# A nanobody against a Parabacteroides RelE/ParE family toxin

The starting design was a nanobody (VHH) that sat against a largely helical face of its target, a type II toxin-antitoxin system RelE/ParE family toxin from Parabacteroides. However believable they seem, all structures and binding effects here were computed, not measured.

Target sequence: MYTVHWEIEALTIMKQIFDWYFVEMGSKAANKFRNGIIKAVNTLEVCPTIGKIEPLLVHRSKCYRSFAEHSNHKIIYFVENDIVHIVYIWDNRQSLSKMNILVK

Starting nanobody: QVKLEESGGGLVQAGGSLRLSCAASGSTIRDFNMGWFRQAPGKEREFVADIWGLDSSTYYADSVKGRFTIYRDNYKNTVYLQMNSLKPEDTAVYYCNANNLAAGREYWGQGTQVTVSS

The predicted pose of the binder on its target:
């Protein structure tokens, strides 16, 4: 079982998305998003290779992967020393050209 | 490893007030999102209120906004729900919830009964 570490930027982005759902779609939708993230993180704790290698970030020194559980969002992460590092929550409606700017 | 113990429920007349407490043990709640959910007989468990560890932001279901206040005391490792202007529709078992997104973990208390009589 892997240890999970959220980068502070990833936590901030996750909260921004939760806030958007809460305001625009109500508490039920916001909590569904949050619960989906919790479930996805539990999956990555057990099987972090389930996410595909992220093709827009293959030039980076870390091997970035992405994983989604039937949502408009995917978790961007890498694995190092038995730690799953969650670095971003990507909105799949966002321009892919921004991925190299937004994911550090 | 985190244990949540709710208290403060009971029977109260409509228009009255109660304060629920959720004492946490096994870890500090500073970094947790803490919240309250409720379940009335024959209904799905529904969100009531939430306070986030990241920035202490609070969120309320529309049905309780303006009447309920969530707050926490990190020194006592406890989260509170102040419930004012109670209505019979608020009758439910209230569950404390703690989640730590960084660890992908979620914990629930056993619940405390709130009954509001007309």
């Amino acid at each position: 079982m892997y240890t999970v570490h959220w980068e502070i930027e990833a936590l901030t982005i996750m909260k921004q998305i939760f806030d958007w759902y809460f305001v625009e779609m109500g508490s039920k939708a916001a909590n569904k998003f949050r619960n989906g993230i919790i479930k996805a993180v539990n999956t990555l704790e057990v099987c972090p290779t389930i996410g595909k290698i992220e093709p827009l970030l293959v030039h980076r020194s870390k091997c970035y992967r992405s994983f989604a559980e039937h949502s408009n969002h995917k978790i961007i992460y890498f694995v190092e020393n038995d730690i799953v590092h969650i670095v971003y929550i990507w909105d799949n409606r966002q321009s892919l050209s921004k991925m190299n700017i937004l994911v550090k | 490893q985190v244990k949540l113990e709710e208290s403060g429920g009971g029977l109260v007349q409509a228009g009255g007030s109660l304060r629920l407490s959720c004492a946490a043990s096994g870890s500090t709640i500073r970094d947790f999102n803490m919240g309250w959910f409720r379940q009335a007989p024959g209904k799905e468990r529904e969100f009531v209120a939430d306070i986030w560890g990241l920035d202490s932001s609070t969120y309320y279901a529309d049905s309780v906004k303006g009447r309920f206040t969530i707050y926490r005391d990190n020194y006592k490792n406890t989260v509170y729900l102040q419930m004012n202007s109670l209505k019979p529709e608020d009758t439910a078992v209230y569950y404390c919830n703690a989640n730590n997104l960084a660890a992908g973990r979620e914990y629930w208390g056993q619940g405390t009964q709130v009954t509001v009589s007309s």

Numbering runs sequentially along each chain, with no antibody scheme, and residues belong to the nanobody unless marked as the target's.

In the CDR2 loop, W52, L54, D55, S57 and Y59 surrounded target K15. W52 and Y59 also lay against target F18, and Y59 reached target D19 and F22, while framework residue F47 covered target F22 and S27. D50 formed a salt bridge with target R34.

In CDR3, N99 and L101 rested on target I38, with L101 also meeting target M14. Backbone hydrogen bonds tied L101 to target W6 and G104 to target N42, and R105 paired with target E45. Each variant was built on, and compared with, the incumbent, the best design so far.

## The charged and aromatic contacts of CDR2 and CDR3

D50R was predicted to be very harmful. The aspartate had paired with target R34, and no reliable pose emerged with arginine, probably because like charges now met.

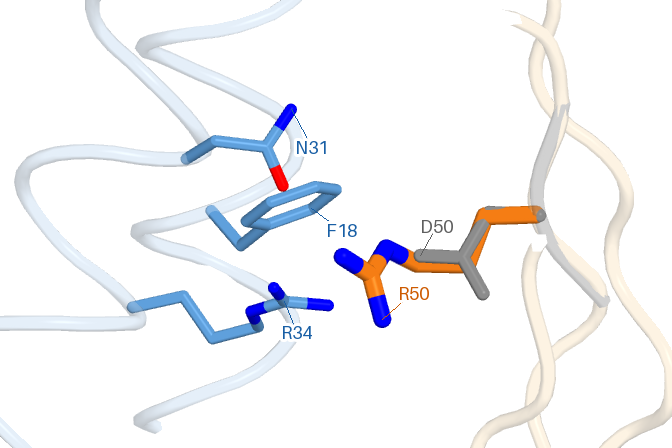
D50R laid onto the incumbent's pose near target F18, N31 and R34, with the old side chain gray, the new one orange and target residues blue. Dashes in these pictures mark polar contacts in a single prediction; only those that persist from model to model count as bonds in the text.

With W52A and G104E, computed binding went down sharply. Alanine removed the ring that had covered target K15 and F18, while glutamate added bulk and charge beside target N42. Either might explain why the variant could not be placed with confidence.

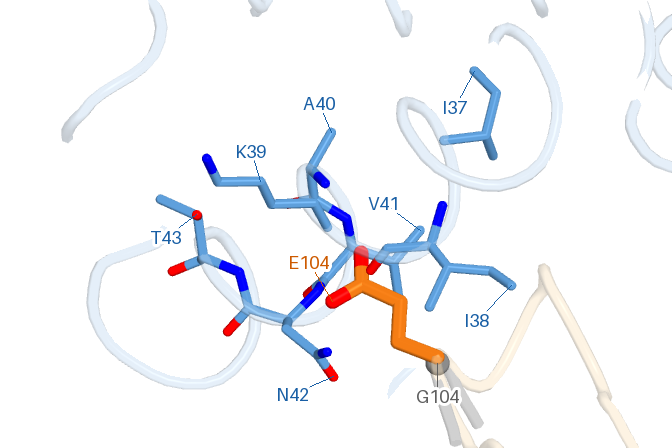
G104E laid onto the incumbent's pose beside target residues I37 through T43.

Combining D50R with Y59W was predicted to destabilize the complex severely. No dependable pose remained. Since the charge reversal near target R34 had done as much alone, little could be learned about tryptophan beside target F18 and F22.

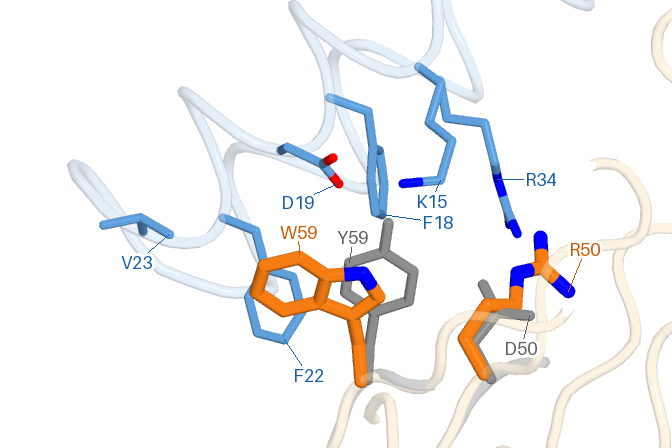
Y59W and D50R laid onto the incumbent's pose near target K15, F18, D19, F22 and R34.

R105T was predicted to be harmful. The salt bridge to target E45 disappeared, and threonine, perhaps too short to reach, made no lasting contact in its place.

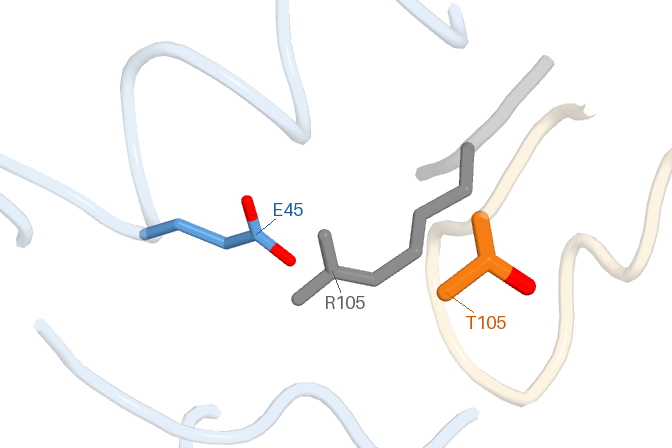
R105T beside target E45.

The pair D55S and G104L sent computed binding far down. Serine gave up the charge that had paired with target K15, and leucine may have crowded the backbone's approach to target N42, but the pose was too uncertain to tell.

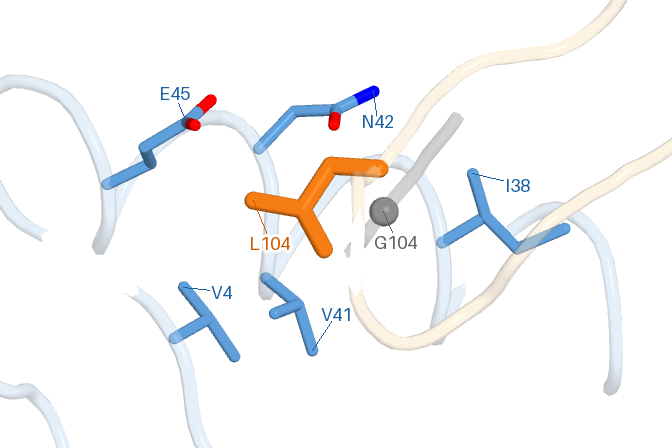
G104L among target V4, I38, V41, N42 and E45.

W52F with A102P was predicted to be very harmful and left no trustworthy pose. Phenylalanine offered target K15 and F18 a smaller ring, while proline may have constrained CDR3 where alanine had grazed target V4 and W6.

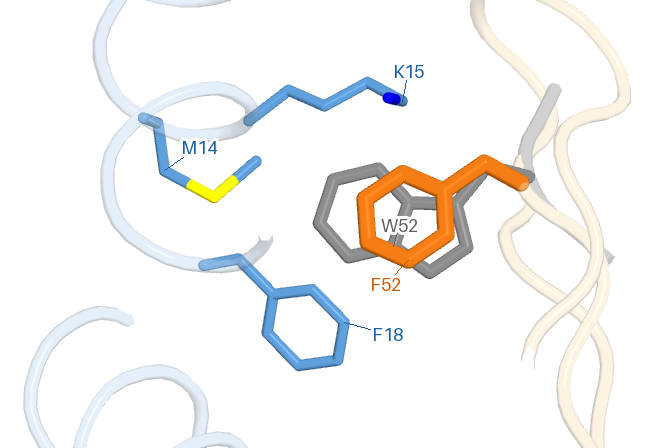
W52F beside target M14, K15 and F18.

D50E was predicted to be harmless, though no improvement. The longer acid kept the salt bridge to target R34, suggesting that charge mattered more than exact length. The starting design remained the incumbent.

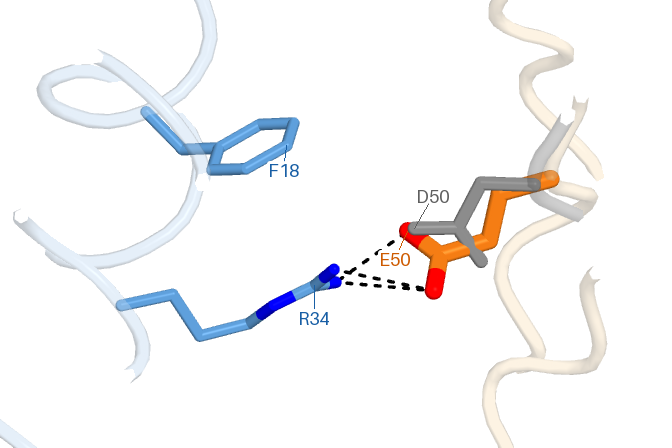
D50E beside target F18 and R34.

## CDR3 and the surface around target I38

N99Y was predicted to stabilize the complex and was carried forward. Asparagine had touched target I38, whereas tyrosine spanned both target I38 and R34, plausibly burying more surface. Target R34 also changed partners, gaining a hydrogen bond from N97 and losing its salt bridge with D50.

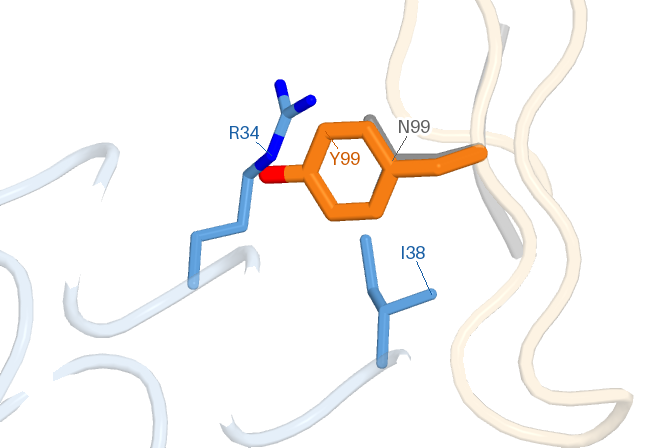
N99Y beside target R34 and I38.

With L101I and A102S, computed binding went up, and both changes joined the incumbent. Leucine had lain against target W6, L11 and M14; isoleucine, which branches nearer the backbone, met target M14, R34, I37 and I38. S102 settled against target W6 and took over the backbone hydrogen bond to it.

Elsewhere, Y99 gained a hydrogen bond to target R34 and R105 to target N42, although D55 lost its packing against target K15 and Y59 against target D19. Neither change could be credited alone.

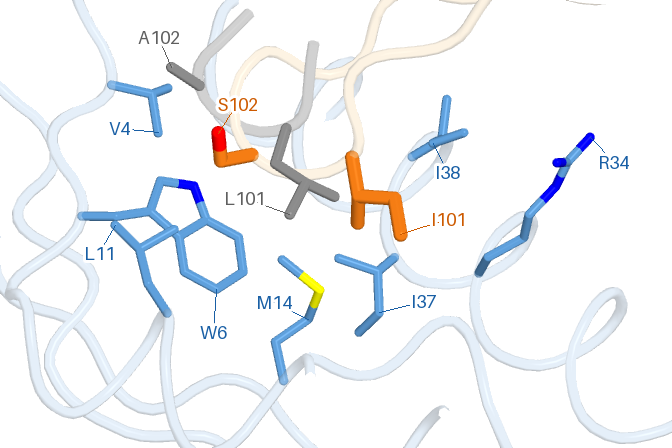
L101I and A102S among target W6, L11, M14, R34, I37 and I38.

S102L with G104Y was predicted to destabilize the complex greatly. Small residues had made backbone hydrogen bonds to target W6 and N42, and their bulky replacements gave no convincing pose, possibly for lack of room.

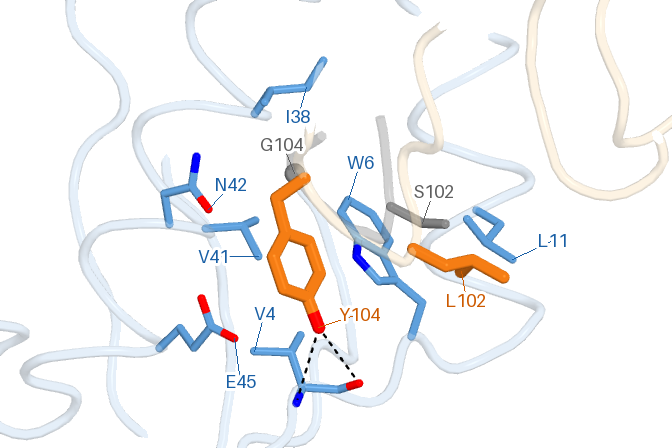
G104Y and S102L near target V4, W6, I38, V41 and N42.

## Polar contacts across both loops

Y59H lowered computed binding. Histidine still lay against target F18 and F22 and bonded to target D19, but lost the hydrogen bond to target K15. The effect seemed to spread: Y99 lost its bond to target R34, and I101 its packing against target R34 and I38. New contacts elsewhere with target K15 and W6 apparently did not compensate.

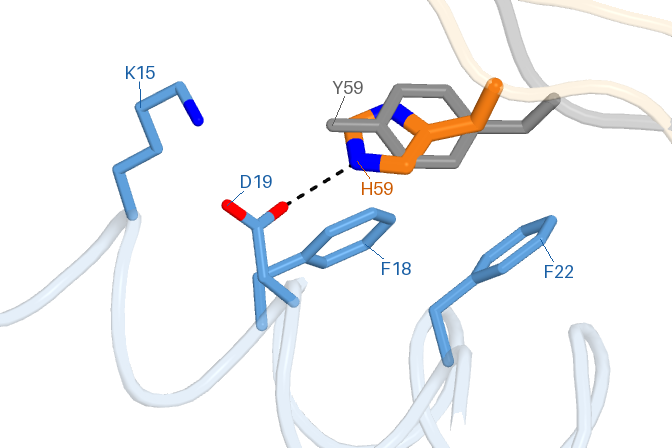
Y59H beside target K15, F18, D19 and F22.

R105M left computed binding about level and was not kept. Methionine merely brushed target I38, giving up the links to target N42 and E45. The salt bridge therefore looked dispensable, and the contacts did not explain why methionine fared better than threonine had.

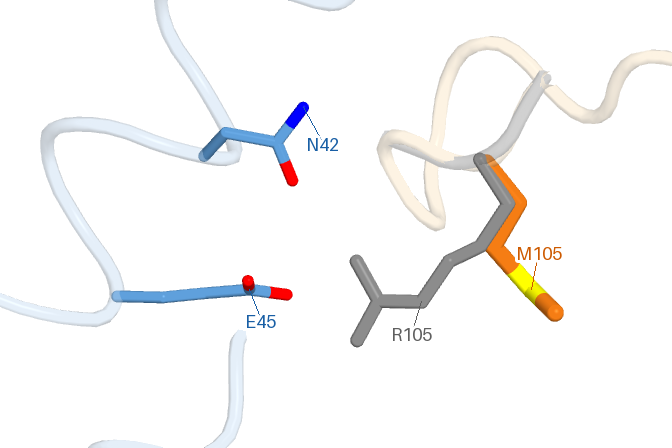
R105M beside target N42 and E45.

D50Q was predicted to be very harmful. By now D50 only grazed target R34, and glutamine likewise made only glancing contacts, yet Y99 and I101 both lost their hold on that arginine. F47, L54 and D55 gained packing elsewhere. A nearby negative charge may have helped position target R34 even without a salt bridge.

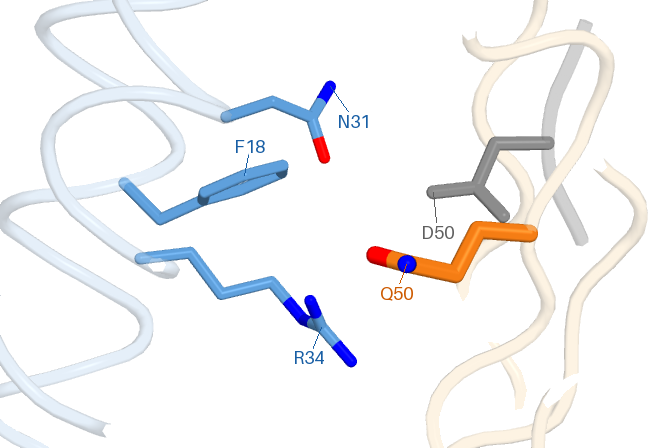
D50Q near target F18, N31 and R34.

Computed binding fell steeply with D55Y and Y59F, and no reliable pose was found. The changes removed the charge paired with target K15 and the hydroxyl suited to bonding with target K15 and D19, perhaps undoing that polar cluster.

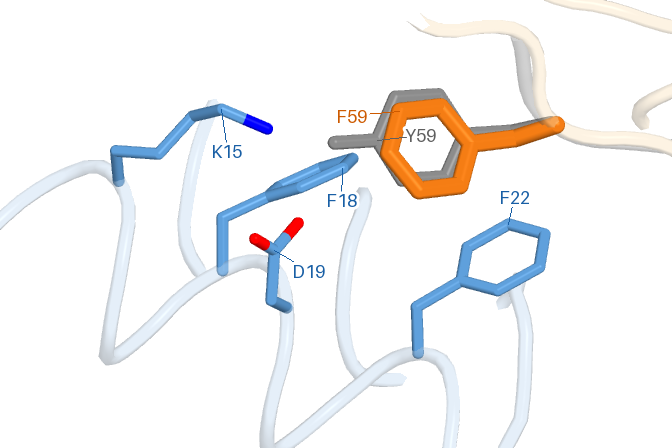
Y59F laid onto the incumbent's pose beside target K15, F18, D19 and F22.

G104D alone was predicted to destabilize the complex severely. Glycine had made a backbone hydrogen bond to target N42, whereas the variant had no credible placement. Added charge, added bulk or lost backbone freedom could each have contributed.

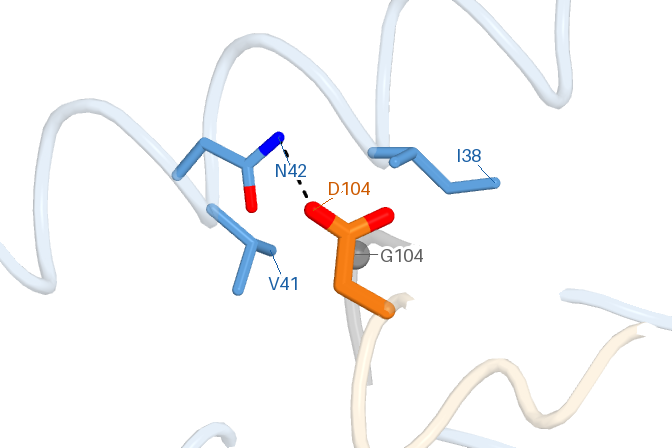
G104D near target I38, V41 and N42.

S57Q together with A103Y was predicted to be harmful. Glutamine preserved the hydrogen bond to target K15, and tyrosine, like alanine, hardly met target V41 and E45. The cost may have been indirect, as Y99 lost its bond to target R34 and I101 its packing against target I38.

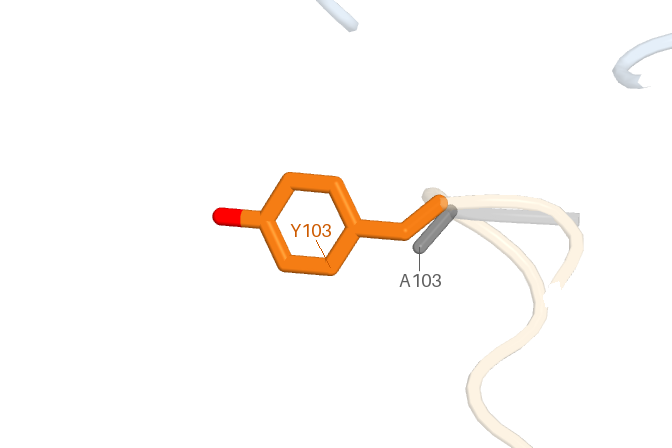
A103Y, with no target residue near enough to be drawn.

## CDR1 and the contacting loops

I29V with the reversion Y99N was predicted to be helpful, and this variant became the incumbent. Position 29 had no steady target contact before or after. Asparagine stayed against target R34 but left target I38, and the hydrogen bonds from positions 97 and 99 to target R34 vanished, while Y59 regained its packing against target D19. These contacts did not readily explain the gain; an internal effect of V29, or the altered neighbours at 101 and 102, may have mattered.

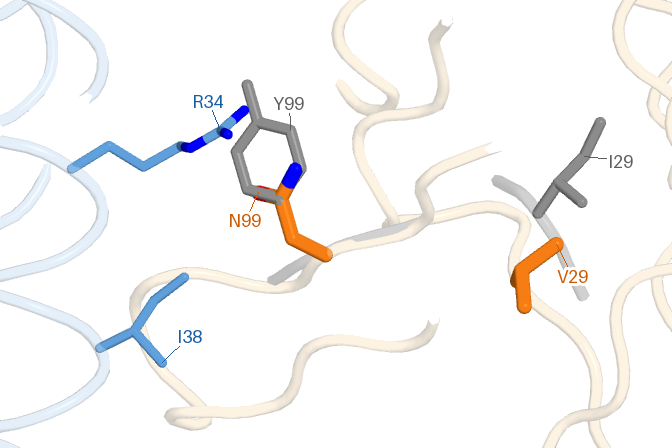
Y99N and I29V, shown with target R34 and I38.

D31F with S102A was predicted to be harmless, and the incumbent stood. Neither residue at 31 engaged the target steadily. Alanine retained both the packing and the backbone hydrogen bond with target W6, suggesting that the serine hydroxyl was unnecessary.

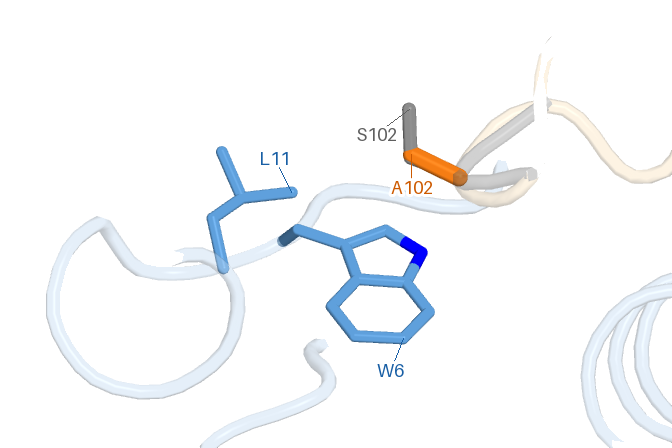
S102A beside target W6 and L11.

With Y59F and G104N, computed binding went down. Phenylalanine lay against target K15, F18, D19 and F22 without tyrosine's hydrogen bonds. Asparagine touched target V4 and V41 and bonded to target N42 and E45, so a side chain could fit at 104. The pose shifted, however: despite new packing by F47, W52 and L54, F47 left target F22, N99 left target R34 and I101 left target M14.

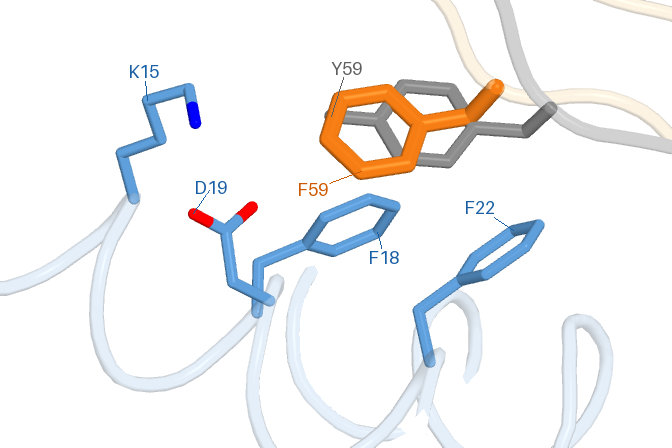
Y59F beside target K15, F18, D19 and F22.

## The whole interface

The best design carried I29V, L101I and A102S, with position 99 back at asparagine. Its computed binding was far better than that of the starting design, and its interface was predicted with moderate confidence.

Final nanobody: QVKLEESGGGLVQAGGSLRLSCAASGSTVRDFNMGWFRQAPGKEREFVADIWGLDSSTYYADSVKGRFTIYRDNYKNTVYLQMNSLKPEDTAVYYCNANNISAGREYWGQGTQVTVSS

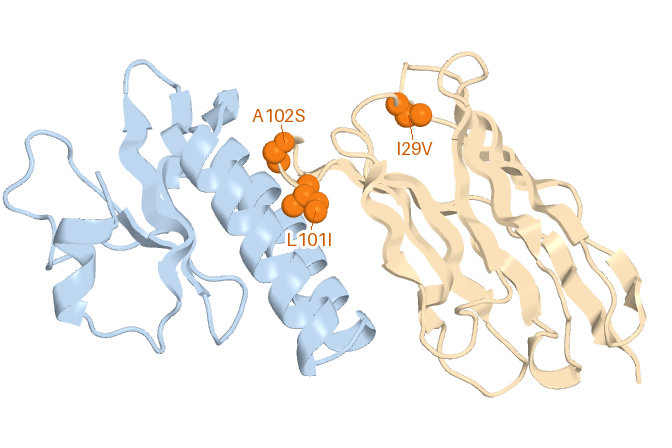
The final complex, with the target pale blue, the nanobody pale orange and side chains that differ from the start as orange spheres.

On the CDR2 side, the predictions favored aromatic cover from F47, W52 and Y59 around target F18 and F22, with D55, S57 and the Y59 hydroxyl as polar partners for target K15. Position 50 did best with an acid near target R34.

In CDR3, they favored hydrophobic I101 against target M14, I37 and I38, a small residue at 102 for the backbone bond to target W6, and glycine at 104 beside target N42. Position 99 accepted asparagine or tyrosine depending on context, and 105 accepted arginine or methionine. The clearest changes to avoid were arginine or glutamine at 50, histidine at 59, aspartate at 104 and threonine at 105. Every other replacement of G104 or Y59, and each of W52 or D55, also lowered computed binding, although these were only tried alongside another change.